# A nanobody against the helical face of a DUF1871 protein

How do you grip a surface where greasy side chains sit right beside charged ones? A binder has to cover the hydrocarbon without stranding a charge away from water. That is the problem posed by our target, a DUF1871 domain-containing protein from Bacteroidota.

Here is the target, possibly one domain of the full protein: MNKEHINKVKVLLTEWNPLGKQSVQITDLNNYDTEATDILRHIKKTNTVERINKIINTVMSEAFRIHLDPFKSKNIAEQIHSILNEK

And here is the starting nanobody: QVQLVESGGGPVEAGGSLRLSCAASGRNIGNYRIAWFRQAPGKEREFLSVLFWALDNTSIADSVKGRFTMSRDPAKITVYLQMNGLKPEDTAVYYCAAVNIFLRRGRYIPEGYDDWGQGTQVTVSS

Co-folded model of the target and the binder:
Amino acid sequence: MNKEHINKVKVLLTEWNPLGKQSVQITDLNNYDTEATDILRHIKKTNTVERINKIINTVMSEAFRIHLDPFKSKNIAEQIHSILNEK
Amino acid sequence: QVQLVESGGGPVEAGGSLRLSCAASGRNIGNYRIAWFRQAPGKEREFLSVLFWALDNTSIADSVKGRFTMSRDPAKITVYLQMNGLKPEDTAVYYCAAVNIFLRRGRYIPEGYDDWGQGTQVTVSS
């Protein structure tokens, strides 16, 4: 598990903050550490943006039972894909 | 690094409206958040609004909520600050600022931003 990738995905999820104001009620959120780790555990360098987006939606739905904005989740998936494929 | 150029400032009567623009250029704009600040004479820079470029999500300061809105035009790589119901106390130099989100800086303070425009003056007369 690449810690640099985990940290970058935590930054992306924190900037996105799909929980909005409800995030302050989750005391052990730790910048979405659990979700970032779970997402990265299920993806590979070779996965498409579409596959990564599906994994993001699954992880976030199971964790928080929220509906994600499709535009924002797709852009996060693109950013994660870029992180995985950078030199 | 992002280059930023503000425009759209000027004189306006109280109750009026202005739209400020901040044209951005640079690599990987999707990794940046862009914010508006203002500085009235003799005062510290005040946070107004911020947008993470990749998501087009915004936050706006309580002091101007309902009067100011932030938006972007991805085709022109430009952010806007729409200011309505202007008051003499809105008189200030307005700045846009940017920072790469992976530097993990504070989003609501001027020290959290590395790239700054030169500012545009807004003067609201009574």

Numbering runs sequentially along each chain, without an antibody scheme. Every structure here, and every gain, loss or tie, is a computational estimate rather than a measurement. Each mutant is built on the best design so far, which we call the reference, and substitutions are always in the binder.

## Around target V11 and E15

We begin with R33H+F102S. In CDR1, R33 forms a salt bridge with target E15, while F102 in CDR3 rests on target K8, V11 and L12. Predicted binding deteriorates, and no reliable pose emerges. Histidine is short and mostly neutral, and serine covers little hydrocarbon, so either could be responsible.

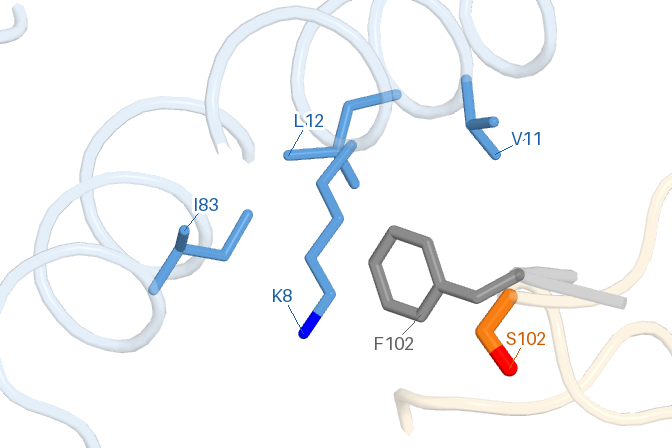
F102S laid onto the reference pose by target K8, V11, L12 and I83, with the old side chain gray, the new one orange and target residues blue. These views use one predicted model apiece and draw its polar contacts as dashes; a bond that most other predictions lack is treated as absent in the text.

Next is L55F+R104N. L55 in CDR2 nestles against target W16, K72 and I76, and R104 in CDR3 leans on target V11. Modelled binding trails that of the reference. The placement is uncertain; perhaps the ring is too bulky, or asparagine too short.

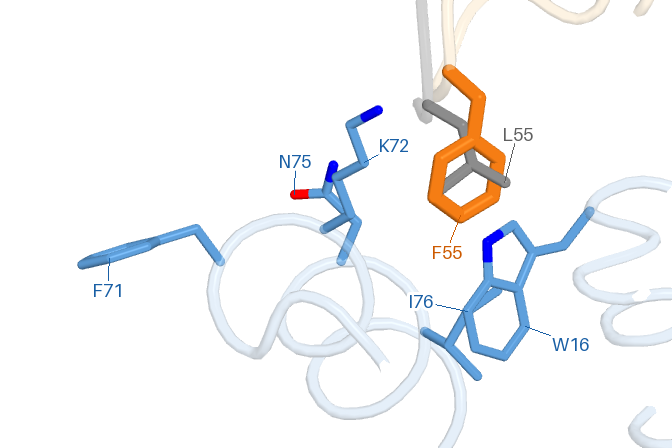
L55F among target W16, F71, K72, N75 and I76.

A54L+F102D changes a CDR2 alanine that grazes target F71, N75 and Q79, along with the phenylalanine on target K8, V11 and L12. The pair is expected to impair binding. With no dependable pose, we can only suspect the cost of putting a carboxylate against hydrocarbon.

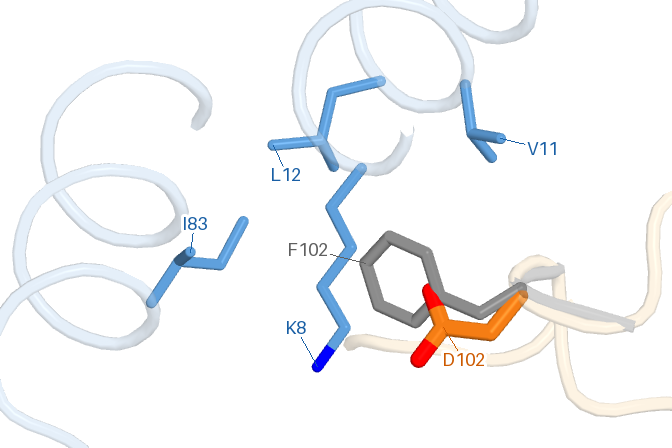
F102D laid onto the reference pose near target K8, V11, L12 and I83.

In N57R+R104D, we replace a CDR2 asparagine that hydrogen-bonds to the backbone of target E15, and the arginine on target V11. The predicted result is weaker binding, without a settled pose. Arginine may overshoot that backbone, and aspartate may sit badly on a face that already carries a glutamate.

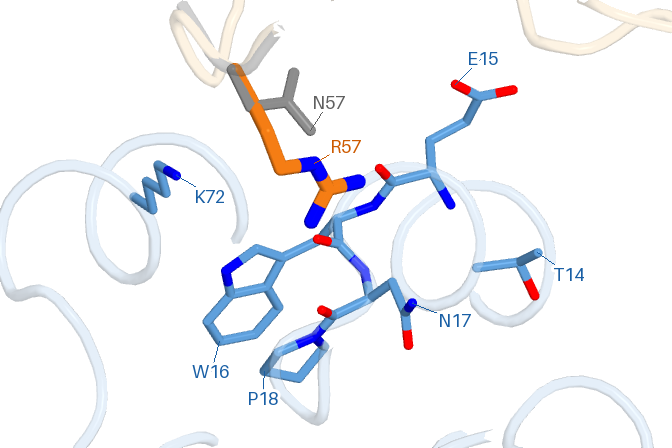
N57R laid onto the reference pose beside target T14, E15, W16, N17, P18 and K72.

Now take R104Q alone, at that same contact with target V11. This mutant is predicted to bind more tightly than the reference, and it takes over that role. Glutamine still lies against V11, so the contacts do not explain the gain. Possibly a long, neutral side chain is easier to hold beside valine than a charged one.

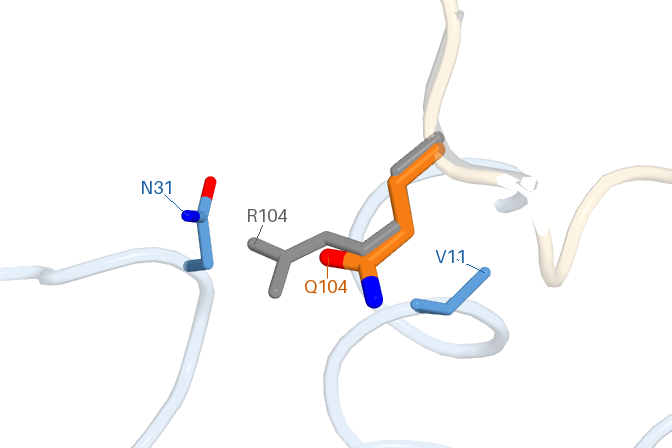
R104Q with the target's V11 and N31.

I101M alters a CDR3 isoleucine that presses on target V11 and E15. Computed binding deteriorates sharply, and the model cannot place the binder with confidence. Both residues are hydrophobic, which suggests that shape matters: isoleucine is branched and compact, methionine long and flexible.

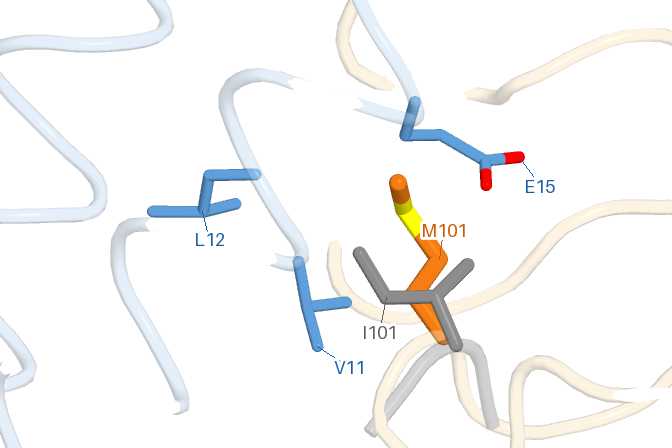
I101M laid onto the reference pose next to target V11, L12 and E15.

## The side near target Q79, and the surrounding loops

G30A+N31R changes two CDR1 residues that only brush target Q79. Predicted binding surpasses that of the reference, so we keep both. A30 remains marginal, but R31 hydrogen-bonds to target S82 and forms a salt bridge with target E86. Arginine's reach and charge are a plausible explanation, though neither substitution is tested alone.

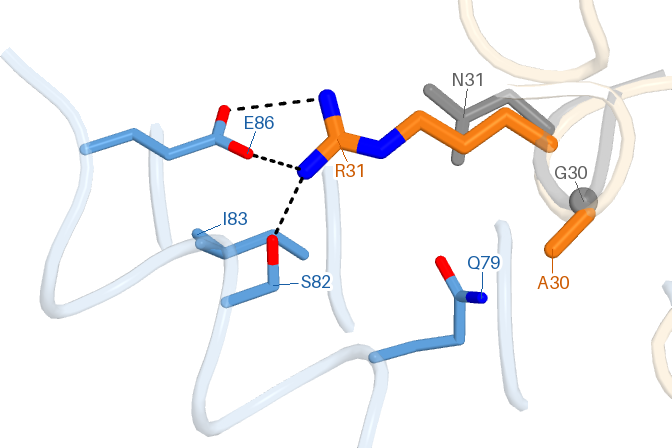
G30A+N31R facing target Q79, S82, I83 and E86.

I109T concerns a CDR3 residue with no lasting target contact. It makes essentially no difference to predicted binding, and the reference stands. Threonine stays clear of the target too, which would account for the tie.

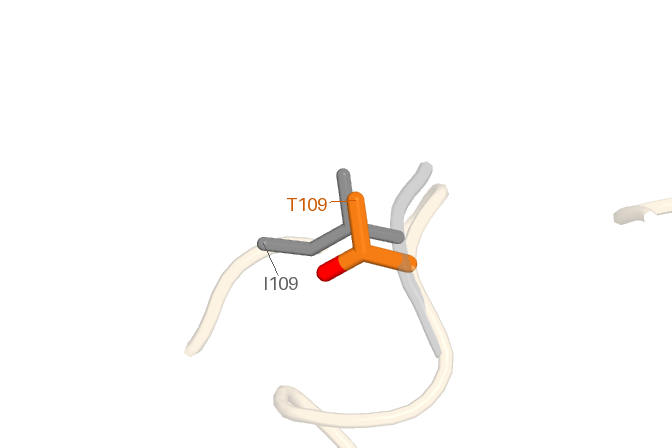
I109T, with no target residue close enough to draw.

A54L+D56G pairs the alanine skimming target F71, N75 and Q79 with a CDR2 aspartate that has no stable contact. The model predicts much weaker binding and finds no convincing pose. Leucine could crowd the site, or glycine could loosen the loop; this mutant cannot tell us which.

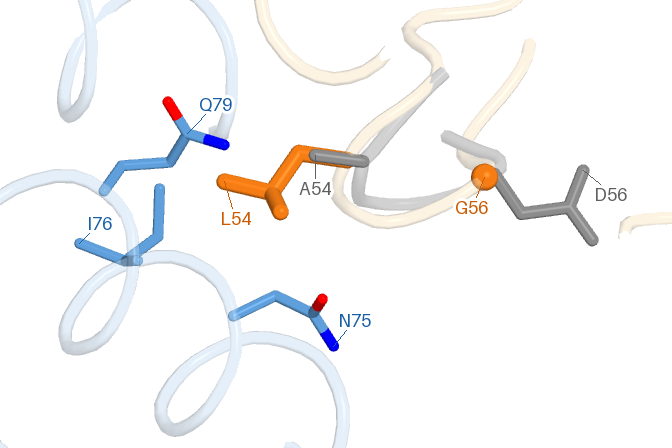
A54L+D56G laid onto the reference pose by target N75, I76 and Q79.

## Across the binding face

In R31K+F102M, the arginine engages target S82 and E86, and the phenylalanine now covers target I83 as well as K8, V11 and L12. The mutant is expected to bind far less tightly than the reference. Its pose is unresolved. Charge and hydrophobicity are both preserved, so the missing ingredient may be arginine's forked hydrogen-bonding group, the flat ring, or both.

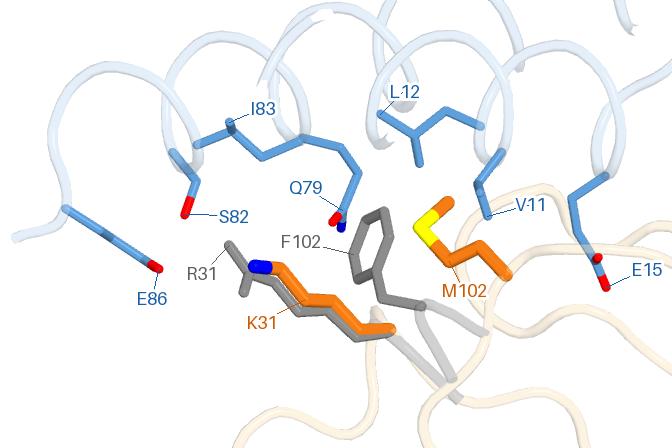
R31K+F102M laid onto the reference pose with target V11, L12, E15, Q79, S82, I83 and E86.

R33K+N57D alters two partners of target E15, one salt-bridging its side chain and one bonding to its backbone. Predicted binding deteriorates greatly, leaving no trustworthy pose. Lysine offers fewer hydrogen bonds than arginine, while aspartate loses the amide donor and brings negative charge near the glutamate. Either could hurt.

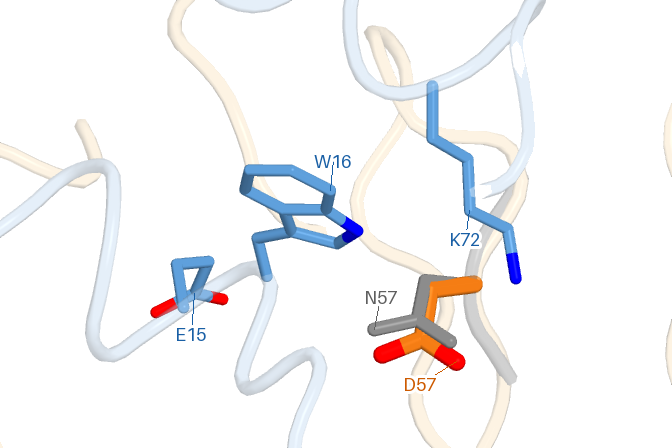
N57D laid onto the reference pose near target E15, W16 and K72.

N57F+I101P replaces that same backbone partner and the isoleucine on target V11 and E15. Modelled binding falls far behind the reference, and the placement is again doubtful. Phenylalanine's side chain cannot supply the hydrogen bond, and proline may distort CDR3.

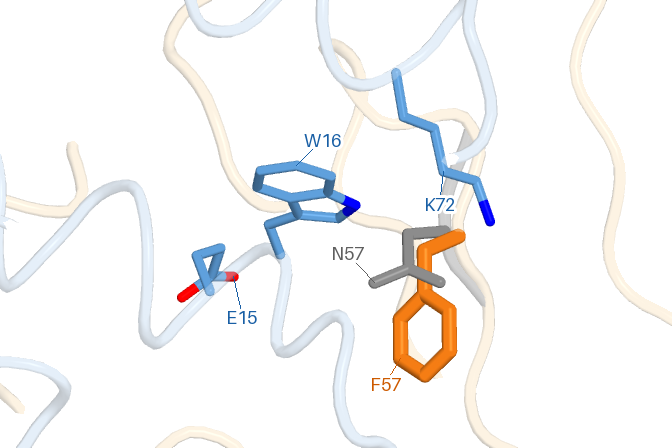
N57F laid onto the reference pose beside target E15, W16 and K72.

F52Y+I101F enlarges two residues: F52 in CDR2, here lying on target L12 and E15, and I101 on target V11 and E15. This is predicted to impair binding. The nanobody adopts a different pose, with Y52 touching and hydrogen-bonding to target E4, and F101 against target N7, K8 and V11. The original arrangement may lack room for the extra bulk.

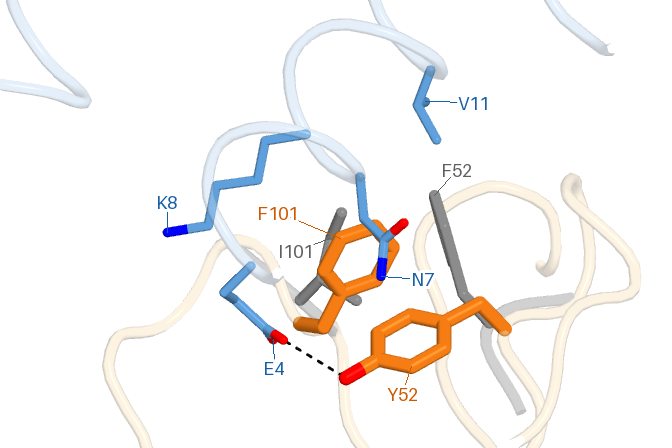
F52Y+I101F, with the old binder laid onto the new pose, by target E4, N7, K8 and V11.

## CDR2 and the contacts on either side

A54L+I109T combines the position at the fringe of target F71, N75 and Q79 with the one away from the interface. What it produces is tighter predicted binding, and it becomes the reference. L54 now fits against target N75, I76 and Q79, while T109 makes no steady contact. R31 gains a hydrogen bond to target Q79, although F52 loses target L12 and F102 loses target I83.

Since I109T alone was neutral, leucine probably earns the credit by filling space that alanine left open. That also casts suspicion on its earlier companions, F102D and D56G.

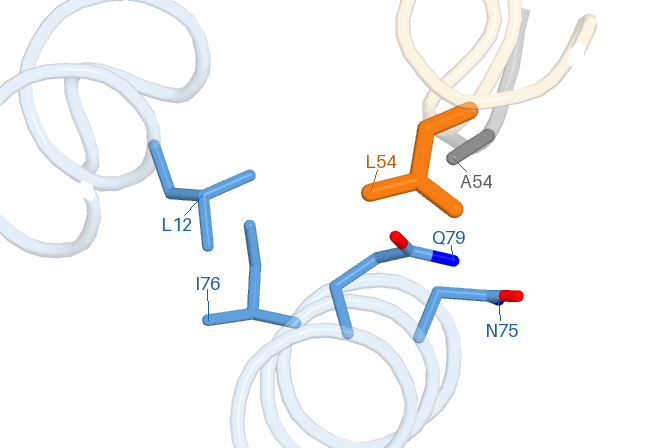
A54L against target L12, N75, I76 and Q79.

L55I+F102L changes the leucine on target W16, K72 and I76 and the ring on target K8, V11 and L12. This mutant is predicted to bind far less tightly than the reference. No clear pose forms. Both positions remain hydrophobic, so shifted branching or the lost ring may spoil a close fit.

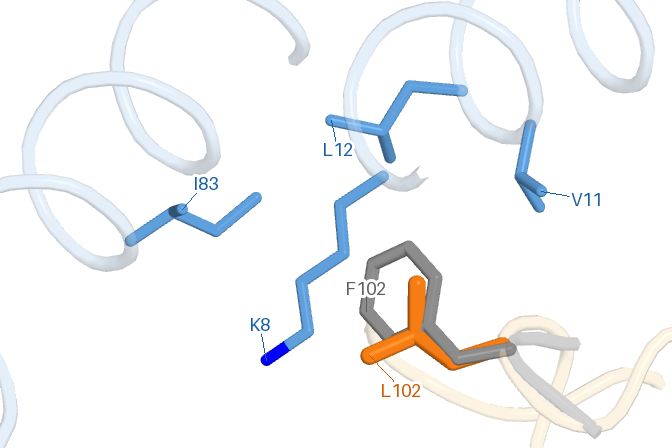
F102L laid onto the reference pose near target K8, V11, L12 and I83.

## The charged contacts at target E15

A30I+R33F replaces the alanine just reaching target Q79 and an arginine paired with target E15. Computed binding deteriorates markedly. I30 still hardly meets Q79, F33 lies against E15, and I101 loses its contact with that glutamate. The likely cost is covering a carboxylate with a ring that cannot balance its charge.

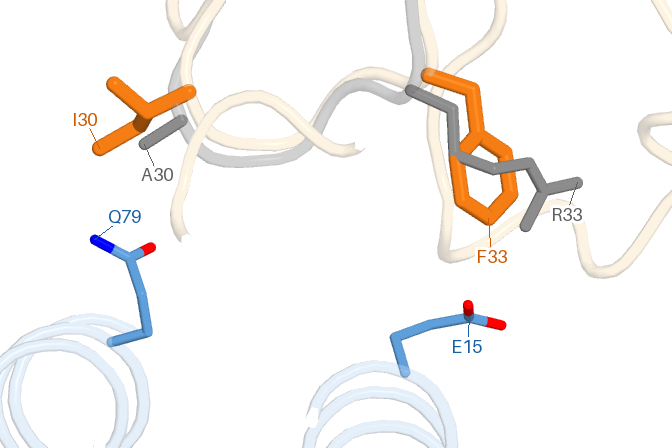
A30I+R33F with target E15 and Q79.

In T58E+R107P, the CDR2 threonine has no persistent contact, while R107 in CDR3 supplies the other salt bridge to target E15. Predicted binding trails that of the reference. Neither new residue holds on to the target, and N57 loses its bond to the E15 backbone. Those lost polar contacts plausibly explain the decline.

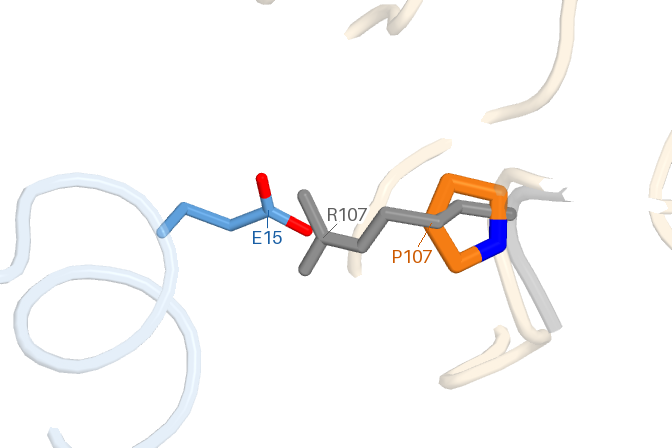
R107P beside target E15.

R107G+D114A changes the same salt-bridging arginine and a CDR3 aspartate without steady target contact. It is expected to impair binding severely, and no credible pose remains. Glycine cannot pair with target E15, and either substitution might also unsettle the loop.

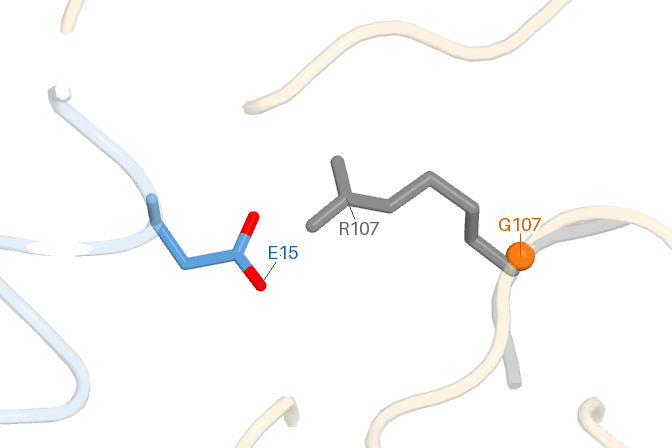
R107G laid onto the reference pose near target E15.

## The whole interface

The best design carries G30A+N31R+A54L+R104Q+I109T. Its predicted binding is far better than the starting nanobody's, although the modelled interface is only moderately confident.

Its sequence is: QVQLVESGGGPVEAGGSLRLSCAASGRNIARYRIAWFRQAPGKEREFLSVLFWLLDNTSIADSVKGRFTMSRDPAKITVYLQMNGLKPEDTAVYYCAAVNIFLQRGRYTPEGYDDWGQGTQVTVSS

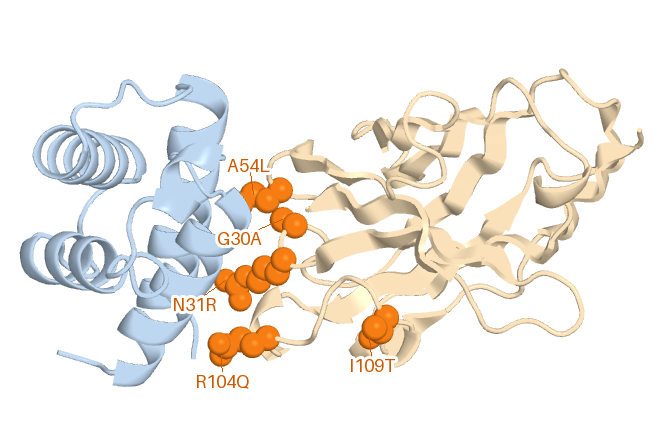
The final complex, with the target pale blue, the binder pale orange and side chains that differ from the start as orange spheres.

So what does this target want? The predictions favor surrounding target E15 with arginines at binder positions 33 and 107, with F52 alongside. They favor asparagine at 57, which in the final model bonds to the backbone of target E15 and W16 and also to target K72.

For packing, they favor branched I101 and aromatic F102 over the patch around target V11, with neutral Q104 beside them, and leucines at 54 and 55 around target I76. At the edge, they favor arginine at 31, reaching target Q79, S82 and E86.

The models argue against removing the positive charges around target E15, placing acids at binder positions 57, 102 or 104, and assuming that similar hydrophobic residues are interchangeable. Most of those warnings come from paired substitutions, so the blame is uncertain. The predicted gains come from keeping the central contacts and adjusting the residues at their rim.